The target is SsrA-binding protein.

Target sequence: MRHFNRDSLDYHFIDKLEAGLALTGSDAKSLRTQTVQFANSKVEITNGQPVILNLHIPLYKYSQGQTIDTTRTRNLLLSQKQIAKLISYRHQKYMLIPIAIYLKGKWFKVEIGIGRKMKKYEKREKIRQKESEKGLM

Starting binder sequence: MEYTDEEIWDMMKERYYRHQERFYYYLDKDENSEETKEAKKEFDRVPEELLAFQKEMNKKAAQ

In silico complex, binder last:
């Protein structure tokens, strides 16, 4: 099970790392069966707490009439070393973008990309390169 | 028998993931069972301890 952030294709990543994802039971049910939305998702670190902002995890089936913010901030599970690394990259003005959420064994993980948004000419060049690799020029 | 912060963190993550596995086990068996409801409560509770430890661990590193 893999949920891919298509917006991540607009970025040039210089590094990637893997984090755990703190879920409620409802989120865990949803991730197994439904599509998440990453639109405008980003990773931030506030007072040592790494989070994903703007991640939409749909309600599982019908959450018994409760009103739940499906885009609420979700906490990431990272080691001290990993957090220090991300803080260092943020000081260098890199963006932290969730690339994918996936099931590794029986546990959900998040791949975080560190990089910057590509400019229009870089995106056109990337598309041309991919077409060349397929032999479709 | 002294554990480093990193070792404690790994143990707490493993505990969290074992609660996740237990929840999925009962969920797949009977979504509406009392065991599933109890497993969900336990799984929903565990992140608070884990996240509190992560915050304290990172405060020490920043000093």
């Amino acid at each position: 099970m893999r949920h891919f952030n298509r917006d991540s294709l607009d970025y040039h990543f210089i590094d990637k790392l893997e984090a755990g994802l703190a879920l409620t039971g409802s989120d865990a049910k949803s991730l197994r069966t439904q599509t998440v939305q990453f639109a405008n998702s980003k990773v931030e670190i506030t007072n040592g707490q790494p989070v994903i902002l703007n991640l939409h995890i749909p309600l599982y089936k019908y959450s018994q009439g409760q009103t739940i913010d499906t885009t609420r901030t979700r906490n990431l599970l990272l080691s001290q070393k990993q957090i220090a690394k991300l803080i260092s990259y943020r000081h260098q003005k890199y963006m932290l973008i969730p690339i994918a959420i996936y099931l590794k064994g029986k546990w959900f993980k998040v791949e975080i990309g560190i990089g910057r948004k590509m400019k229009k000419y870089e995106k056109r060049e990337k598309i041309r390169q991919k077409e060349s690799e397929k032999g479709l020029m | 028998m002294e554990y480093t912060d990193e070792e404690i963190w790994d143990m707490m993550k493993e505990r969290y993931y074992r609660h996740q596995e237990r929840f999925y086990y009962y969920l797949d068996k009977d979504e509406n069972s009392e065991e599933t409801k109890e497993a969900k409560k336990e799984f929903d509770r565990v992140p608070e301890e884990l996240l509190a430890f992560q915050k304290e661990m990172n405060k020490k590193a920043a000093q």

Every structure here is modeled, and every verdict on binding is predicted from the modeled interface rather than measured.

## Step 1: Trp9 and Tyr16

The binder's first helix gets isoleucine in place of Trp9 and methionine in place of Tyr16. The starting design cannot be placed reliably on the target, so none of its residues has contacts we can assign. The predicted effect on binding is unfavorable. The variant finds no definite position either, leaving the loss unexplained.

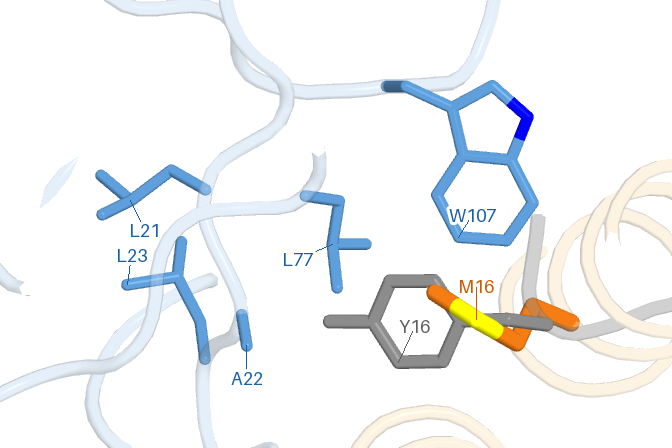
Methionine (orange) in place of binder Tyr16 (gray), with target residues including Leu23 and Trp107 in blue. Each close-up shows one of several predicted models, with close polar atoms joined by dashes; the discussion ignores those that don't recur across predictions.

## Step 2: Tyr17 and Leu51

Leucine goes in place of Tyr17 in the starting binder's first helix, and valine in place of Leu51 in its second. Binding is expected to be neither stronger nor weaker, so neither mutation stays. There is now a pose to inspect, though, with Leu17 against target Lys106 and Trp107, and Val51 against target Asn75.

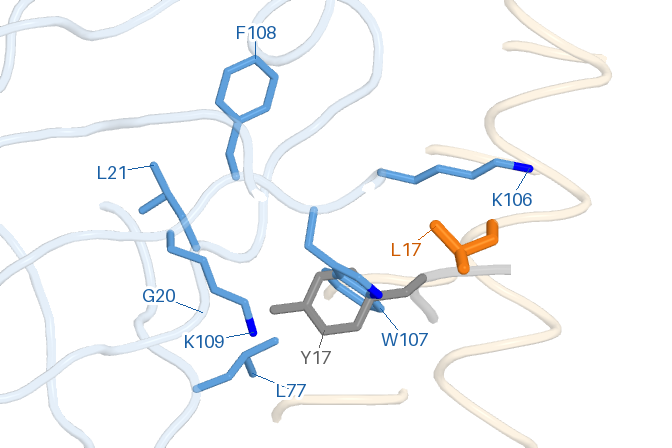
Leucine in place of binder Tyr17, with target Lys106, Trp107 and Phe108.

## Step 3: Trp9 and Gln54

Tyrosine goes in place of both Trp9 and Gln54, one on each binder helix. The model suggests looser binding than the start, with no dependable pose to tell us why.

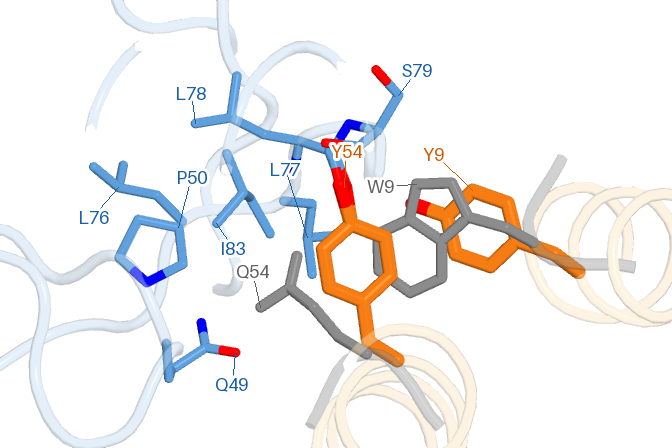
Tyrosines in place of binder Trp9 and Gln54, with target Leu77, Leu78 and Ser79.

## Step 4: Tyr17

Leucine in place of binder Tyr17 now comes alone. Its predicted effect on binding is about nil, and the start remains the best design so far. The leucine again finds target Trp107, but that contact seems insufficient here.

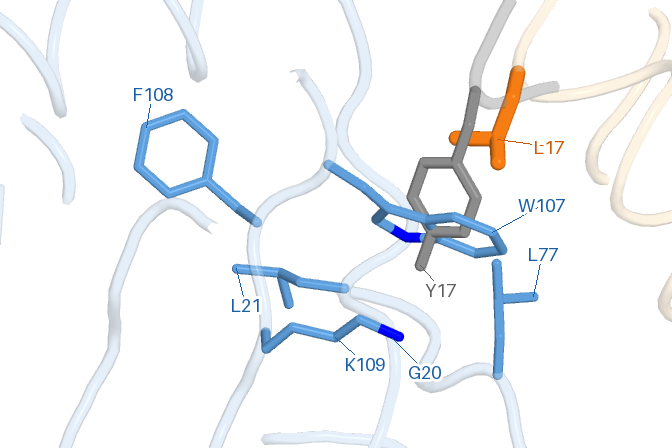
Leucine in place of binder Tyr17, with target Leu21 and Trp107.

## Step 5: Leu50

Lysine in place of Leu50 puts a charge at a hydrophobic position on the binder's second helix. The predicted effect is weaker binding. Losing nonpolar surface may matter, but the placement is too uncertain to say.

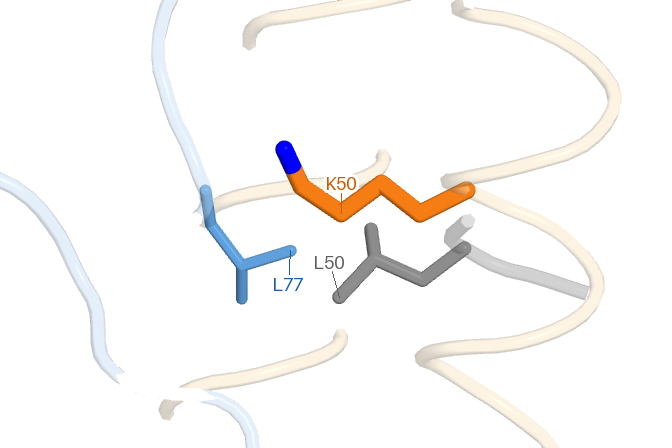
Lysine in place of binder Leu50, with target Leu77.

## Step 6: Phe43

Isoleucine in place of Phe43, also on the binder's second helix, trades a flat ring for a smaller, branched side chain. The model suggests that this loosens binding, and offers no reliable contacts to explain it.

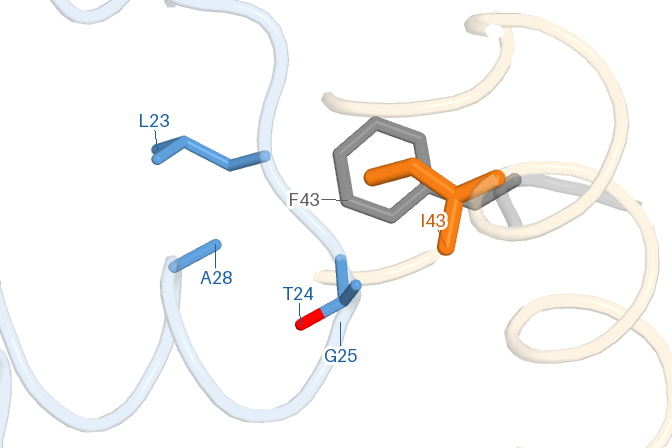
Isoleucine in place of binder Phe43, with target Thr24 and Gly25.

## Step 7: Tyr16

Isoleucine in place of binder Tyr16 removes both ring and hydroxyl. The computed effect on binding is unfavorable, and the pose stays undefined. Methionine here was also part of a losing variant, so tyrosine may supply something aliphatic side chains lack.

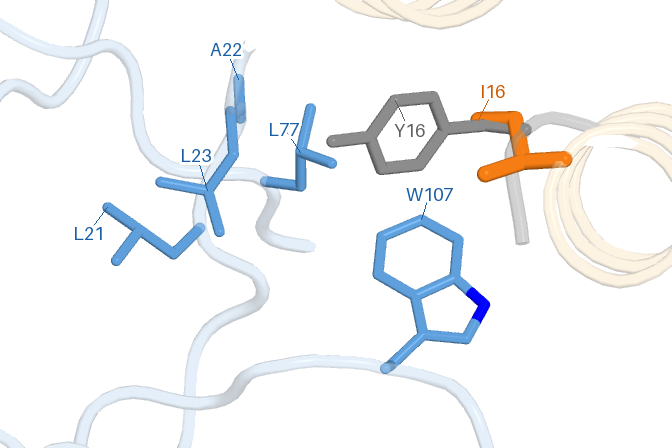
Isoleucine in place of binder Tyr16, with target Ala22, Leu23 and Trp107.

## Step 8: Leu50 and Asn58

The binder's second helix takes phenylalanine in place of Leu50 and serine in place of Asn58. Binding is expected to weaken. With paired mutations and no settled pose, we cannot blame either one.

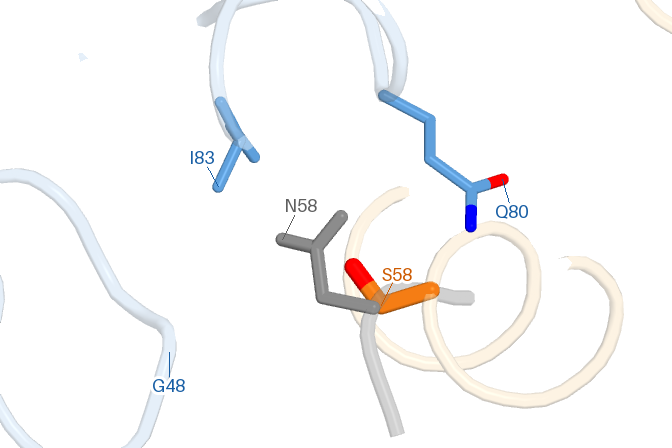
Serine in place of binder Asn58, with target Gln80 and Ile83.

## Step 9: Phe43

Arginine in place of binder Phe43 swaps the ring for a long, charged side chain. Modeled binding is looser than at the start, again without a trustworthy pose. Since isoleucine also loses, the ring itself may matter.

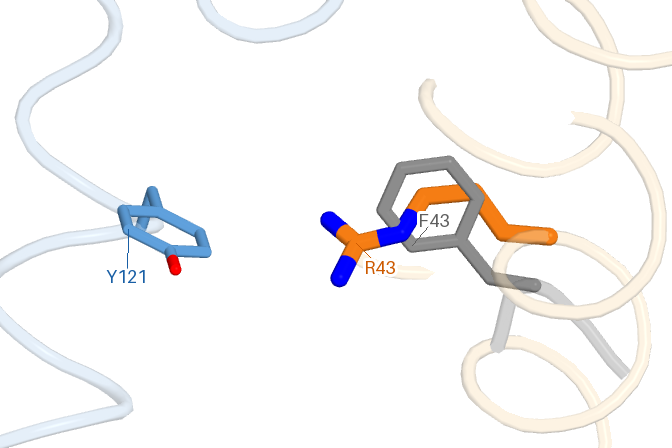
Arginine in place of binder Phe43, with target Tyr121 and the old binder superposed on the new pose.

## Step 10: Tyr24 and Gln54

Phenylalanine goes in place of Tyr24 on the binder's first helix, and lysine in place of Gln54 on its second. The predicted effect on binding is strongly favorable, making this the best design so far.

The binder now has a defined seat: Phe24 lies against target Ala28 and Lys29, and Lys54 against target Leu77 and Leu78. Dropping the hydroxyl plausibly makes the ring easier to bury, while lysine's long hydrocarbon stem suits the leucines. Neither mutation is tried alone, so the credit cannot be divided.

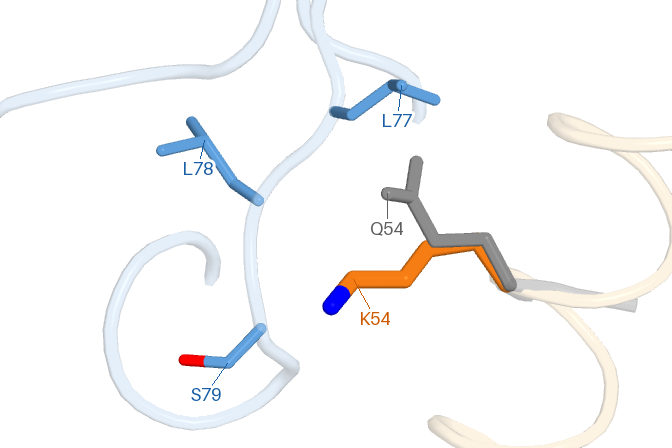
Lysine in place of binder Gln54, with target Leu77, Leu78 and Ser79 and the old binder superposed on the new pose.

## Step 11: Pro47

Alanine goes in place of Pro47, which rests on target Ala22 and Thr24 from the middle of the binder's second helix. Binding is predicted to get stronger, and the mutation is kept.

Ala47 only grazes target Leu23 and Thr24, while binder Tyr16 loses its packing with target Ala22, and binder Leu51 with target Leu77. The contacts therefore do not explain the gain. The helix probably benefits, since alanine restores the backbone hydrogen bond donor that proline lacks.

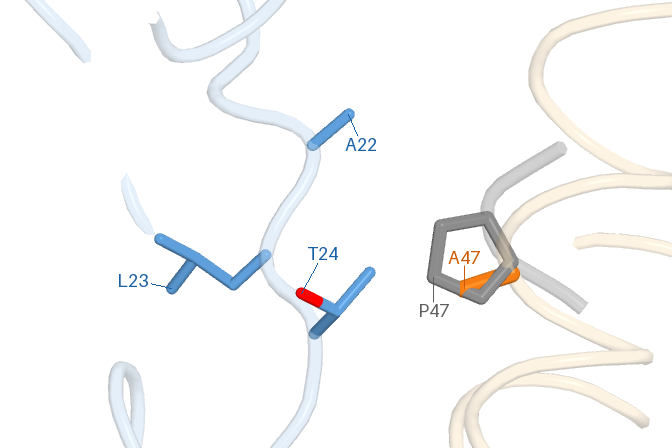
Alanine in place of binder Pro47, with target Ala22, Leu23 and Thr24.

## Step 12: Glu14

Proline goes in place of Glu14, which forms a salt bridge from the binder's first helix to target Lys106. The modeled complex suggests looser binding than the best design so far.

Pro14 makes no lasting contact, and the binder shifts. Despite new contacts elsewhere, its Tyr16 loses a hydrogen bond to the backbone of target Leu23. Proline probably distorts the helix as well as removing the charge.

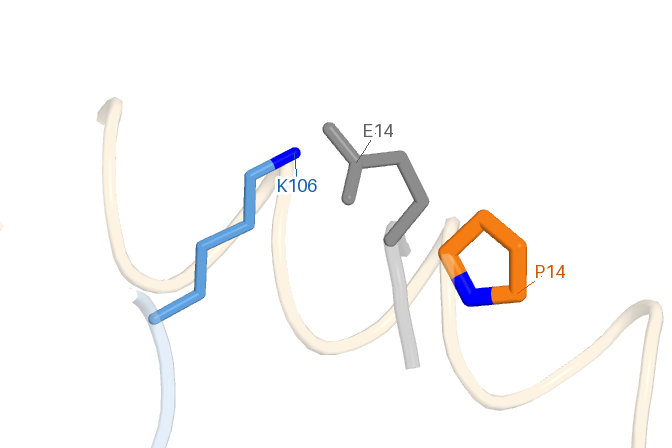
Proline in place of binder Glu14, with target Lys106.

## Step 13: Tyr17

Leucine again goes in place of binder Tyr17, which now leans on target Lys106. The predicted effect on binding is favorable, and the mutation is carried forward.

Leu17 reaches both Lys106 and Trp107 of the target. Binder Leu50 also gains target Trp107, and binder Phe24 gains target Ser26, although the binder's Glu14 salt bridge goes. Better packing around the tryptophan seems to outweigh that loss. The same mutation is neutral in step 4, so its value apparently depends on those kept since.

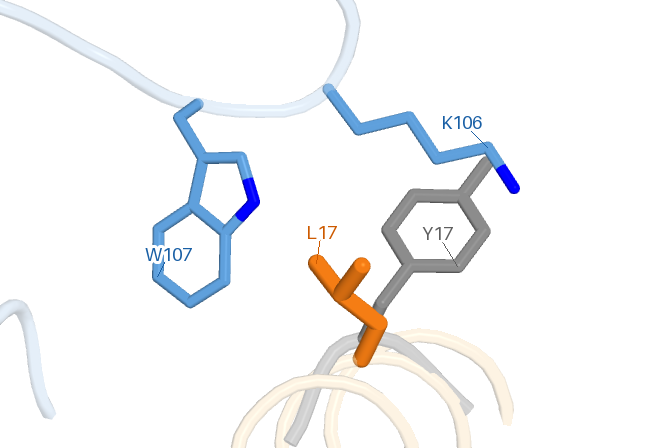
Leucine in place of binder Tyr17, with target Lys106 and Trp107.

## Step 14: Lys40 and Phe43

Tyrosine goes in place of both Lys40 and Phe43 on the binder's second helix. The lysine only brushes target Gly25 and Ile68, while the phenylalanine covers target Thr24 and Gly25. The predicted effect is much weaker binding.

Both tyrosines meet target Gly25, and Tyr43 also touches target Thr24 and Ala28. But the binder moves: its Phe23 and Phe24 leave target Ser26, and Phe24 trades target Lys29 for Arg32. The added bulk may crowd this target loop.

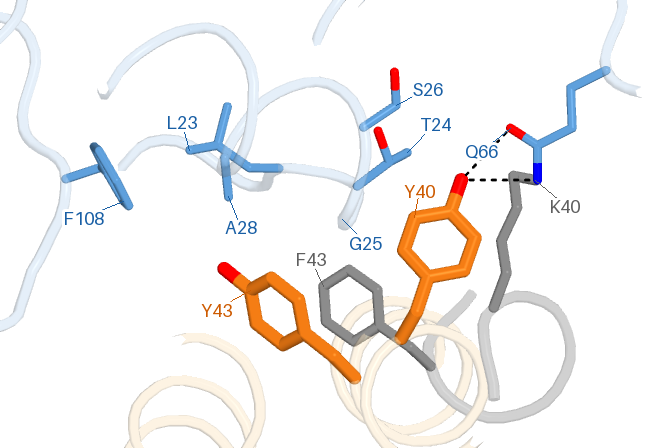
Tyrosines in place of binder Lys40 and Phe43, with target Thr24, Gly25 and Ala28.

## Step 15: Phe24 and Phe43

Aspartate goes in place of binder Phe24, which touches target Ser26, Ala28 and Lys29, and arginine in place of binder Phe43, which sits on target Thr24 and Gly25. The model suggests far looser binding. No credible pose survives, presumably because charged groups cannot replace the rings' packing, though their separate effects are unknown.

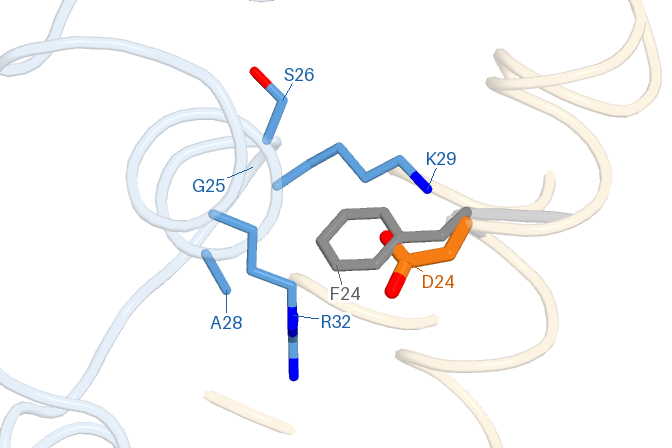
Aspartate in place of binder Phe24, with target Ser26, Ala28 and Lys29 and the variant superposed on the earlier pose.

## Step 16: Thr36

Glutamate goes in place of Thr36, a residue of the binder's second helix with no persistent target contact. The computed effect on binding is unfavorable.

Glu36 forms a salt bridge with target Lys29, but the binder shifts, losing its Tyr16 hydrogen bond and the packing of its Phe23 and Phe24 against target Ser26. The new ion pair may draw it out of a better fit.

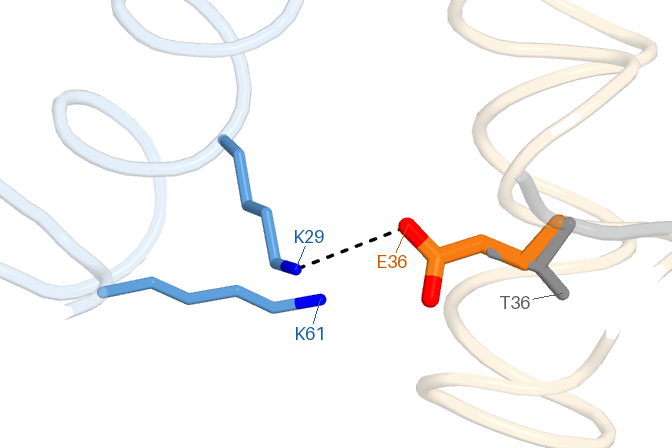
Glutamate in place of binder Thr36, with target Lys29 and Lys61 and the old binder superposed on the new pose.

## Step 17: Asn32 and Leu51

Aspartate goes in place of Asn32, which skims target Gln64 from the binder's loop, and valine in place of binder Leu51, which contacts target Asn75. Binding is expected to weaken, so both are dropped.

Asp32 finds no stable partner, while Val51 keeps target Asn75. The pose changes, and binder Phe23 and Phe24 again leave target Ser26. That may be the cost, but we cannot say which mutation causes it.

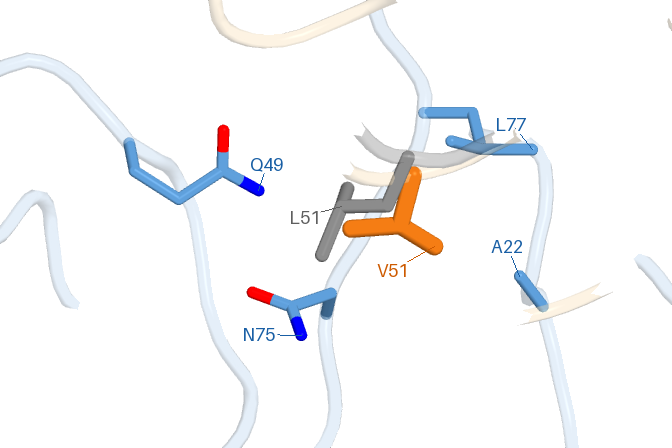
Valine in place of binder Leu51, with target Gln49, Asn75 and Leu77.

## The resulting design

The best design overall comes from step 13 and is predicted to bind far better than the start. It carries leucine in place of Tyr17, phenylalanine in place of Tyr24, alanine in place of Pro47 and lysine in place of Gln54.

Final binder sequence: MEYTDEEIWDMMKERYLRHQERFFYYLDKDENSEETKEAKKEFDRVAEELLAFKKEMNKKAAQ

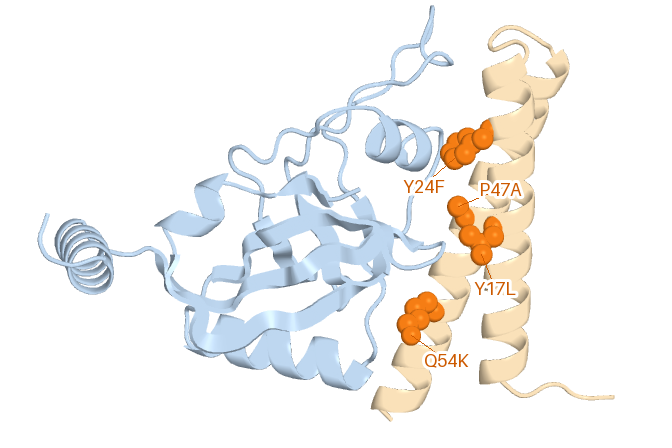
The final complex, with the target pale blue, the binder pale orange and the mutated side chains as orange spheres.

The predictions favor aromatic packing along the target from Thr24 to Lys29, supplied by binder Phe23, Phe24 and Phe43. They also favor nonpolar surface around target Trp107, from binder Leu17, Leu50, Tyr16 and the stem of Lys13, with Tyr16 adding a hydrogen bond to the backbone of target Leu23. Target Leu77 takes the ring of binder Trp9 and the long side chain of binder Lys54.

Polar contacts flank this core. Binder Asp28 pairs with target Lys29 and Lys61, and binder Asn58 hydrogen bonds to the backbone of target Leu78 and Gln80, though neither binder residue is mutated alone.

The predictions argue against proline within the binder's helices, charges at its positions 24, 43 and 50, and extra bulk facing target Gly25. They also disfavor new salt bridges that come at the price of pulling the binder's phenylalanines off target Ser26.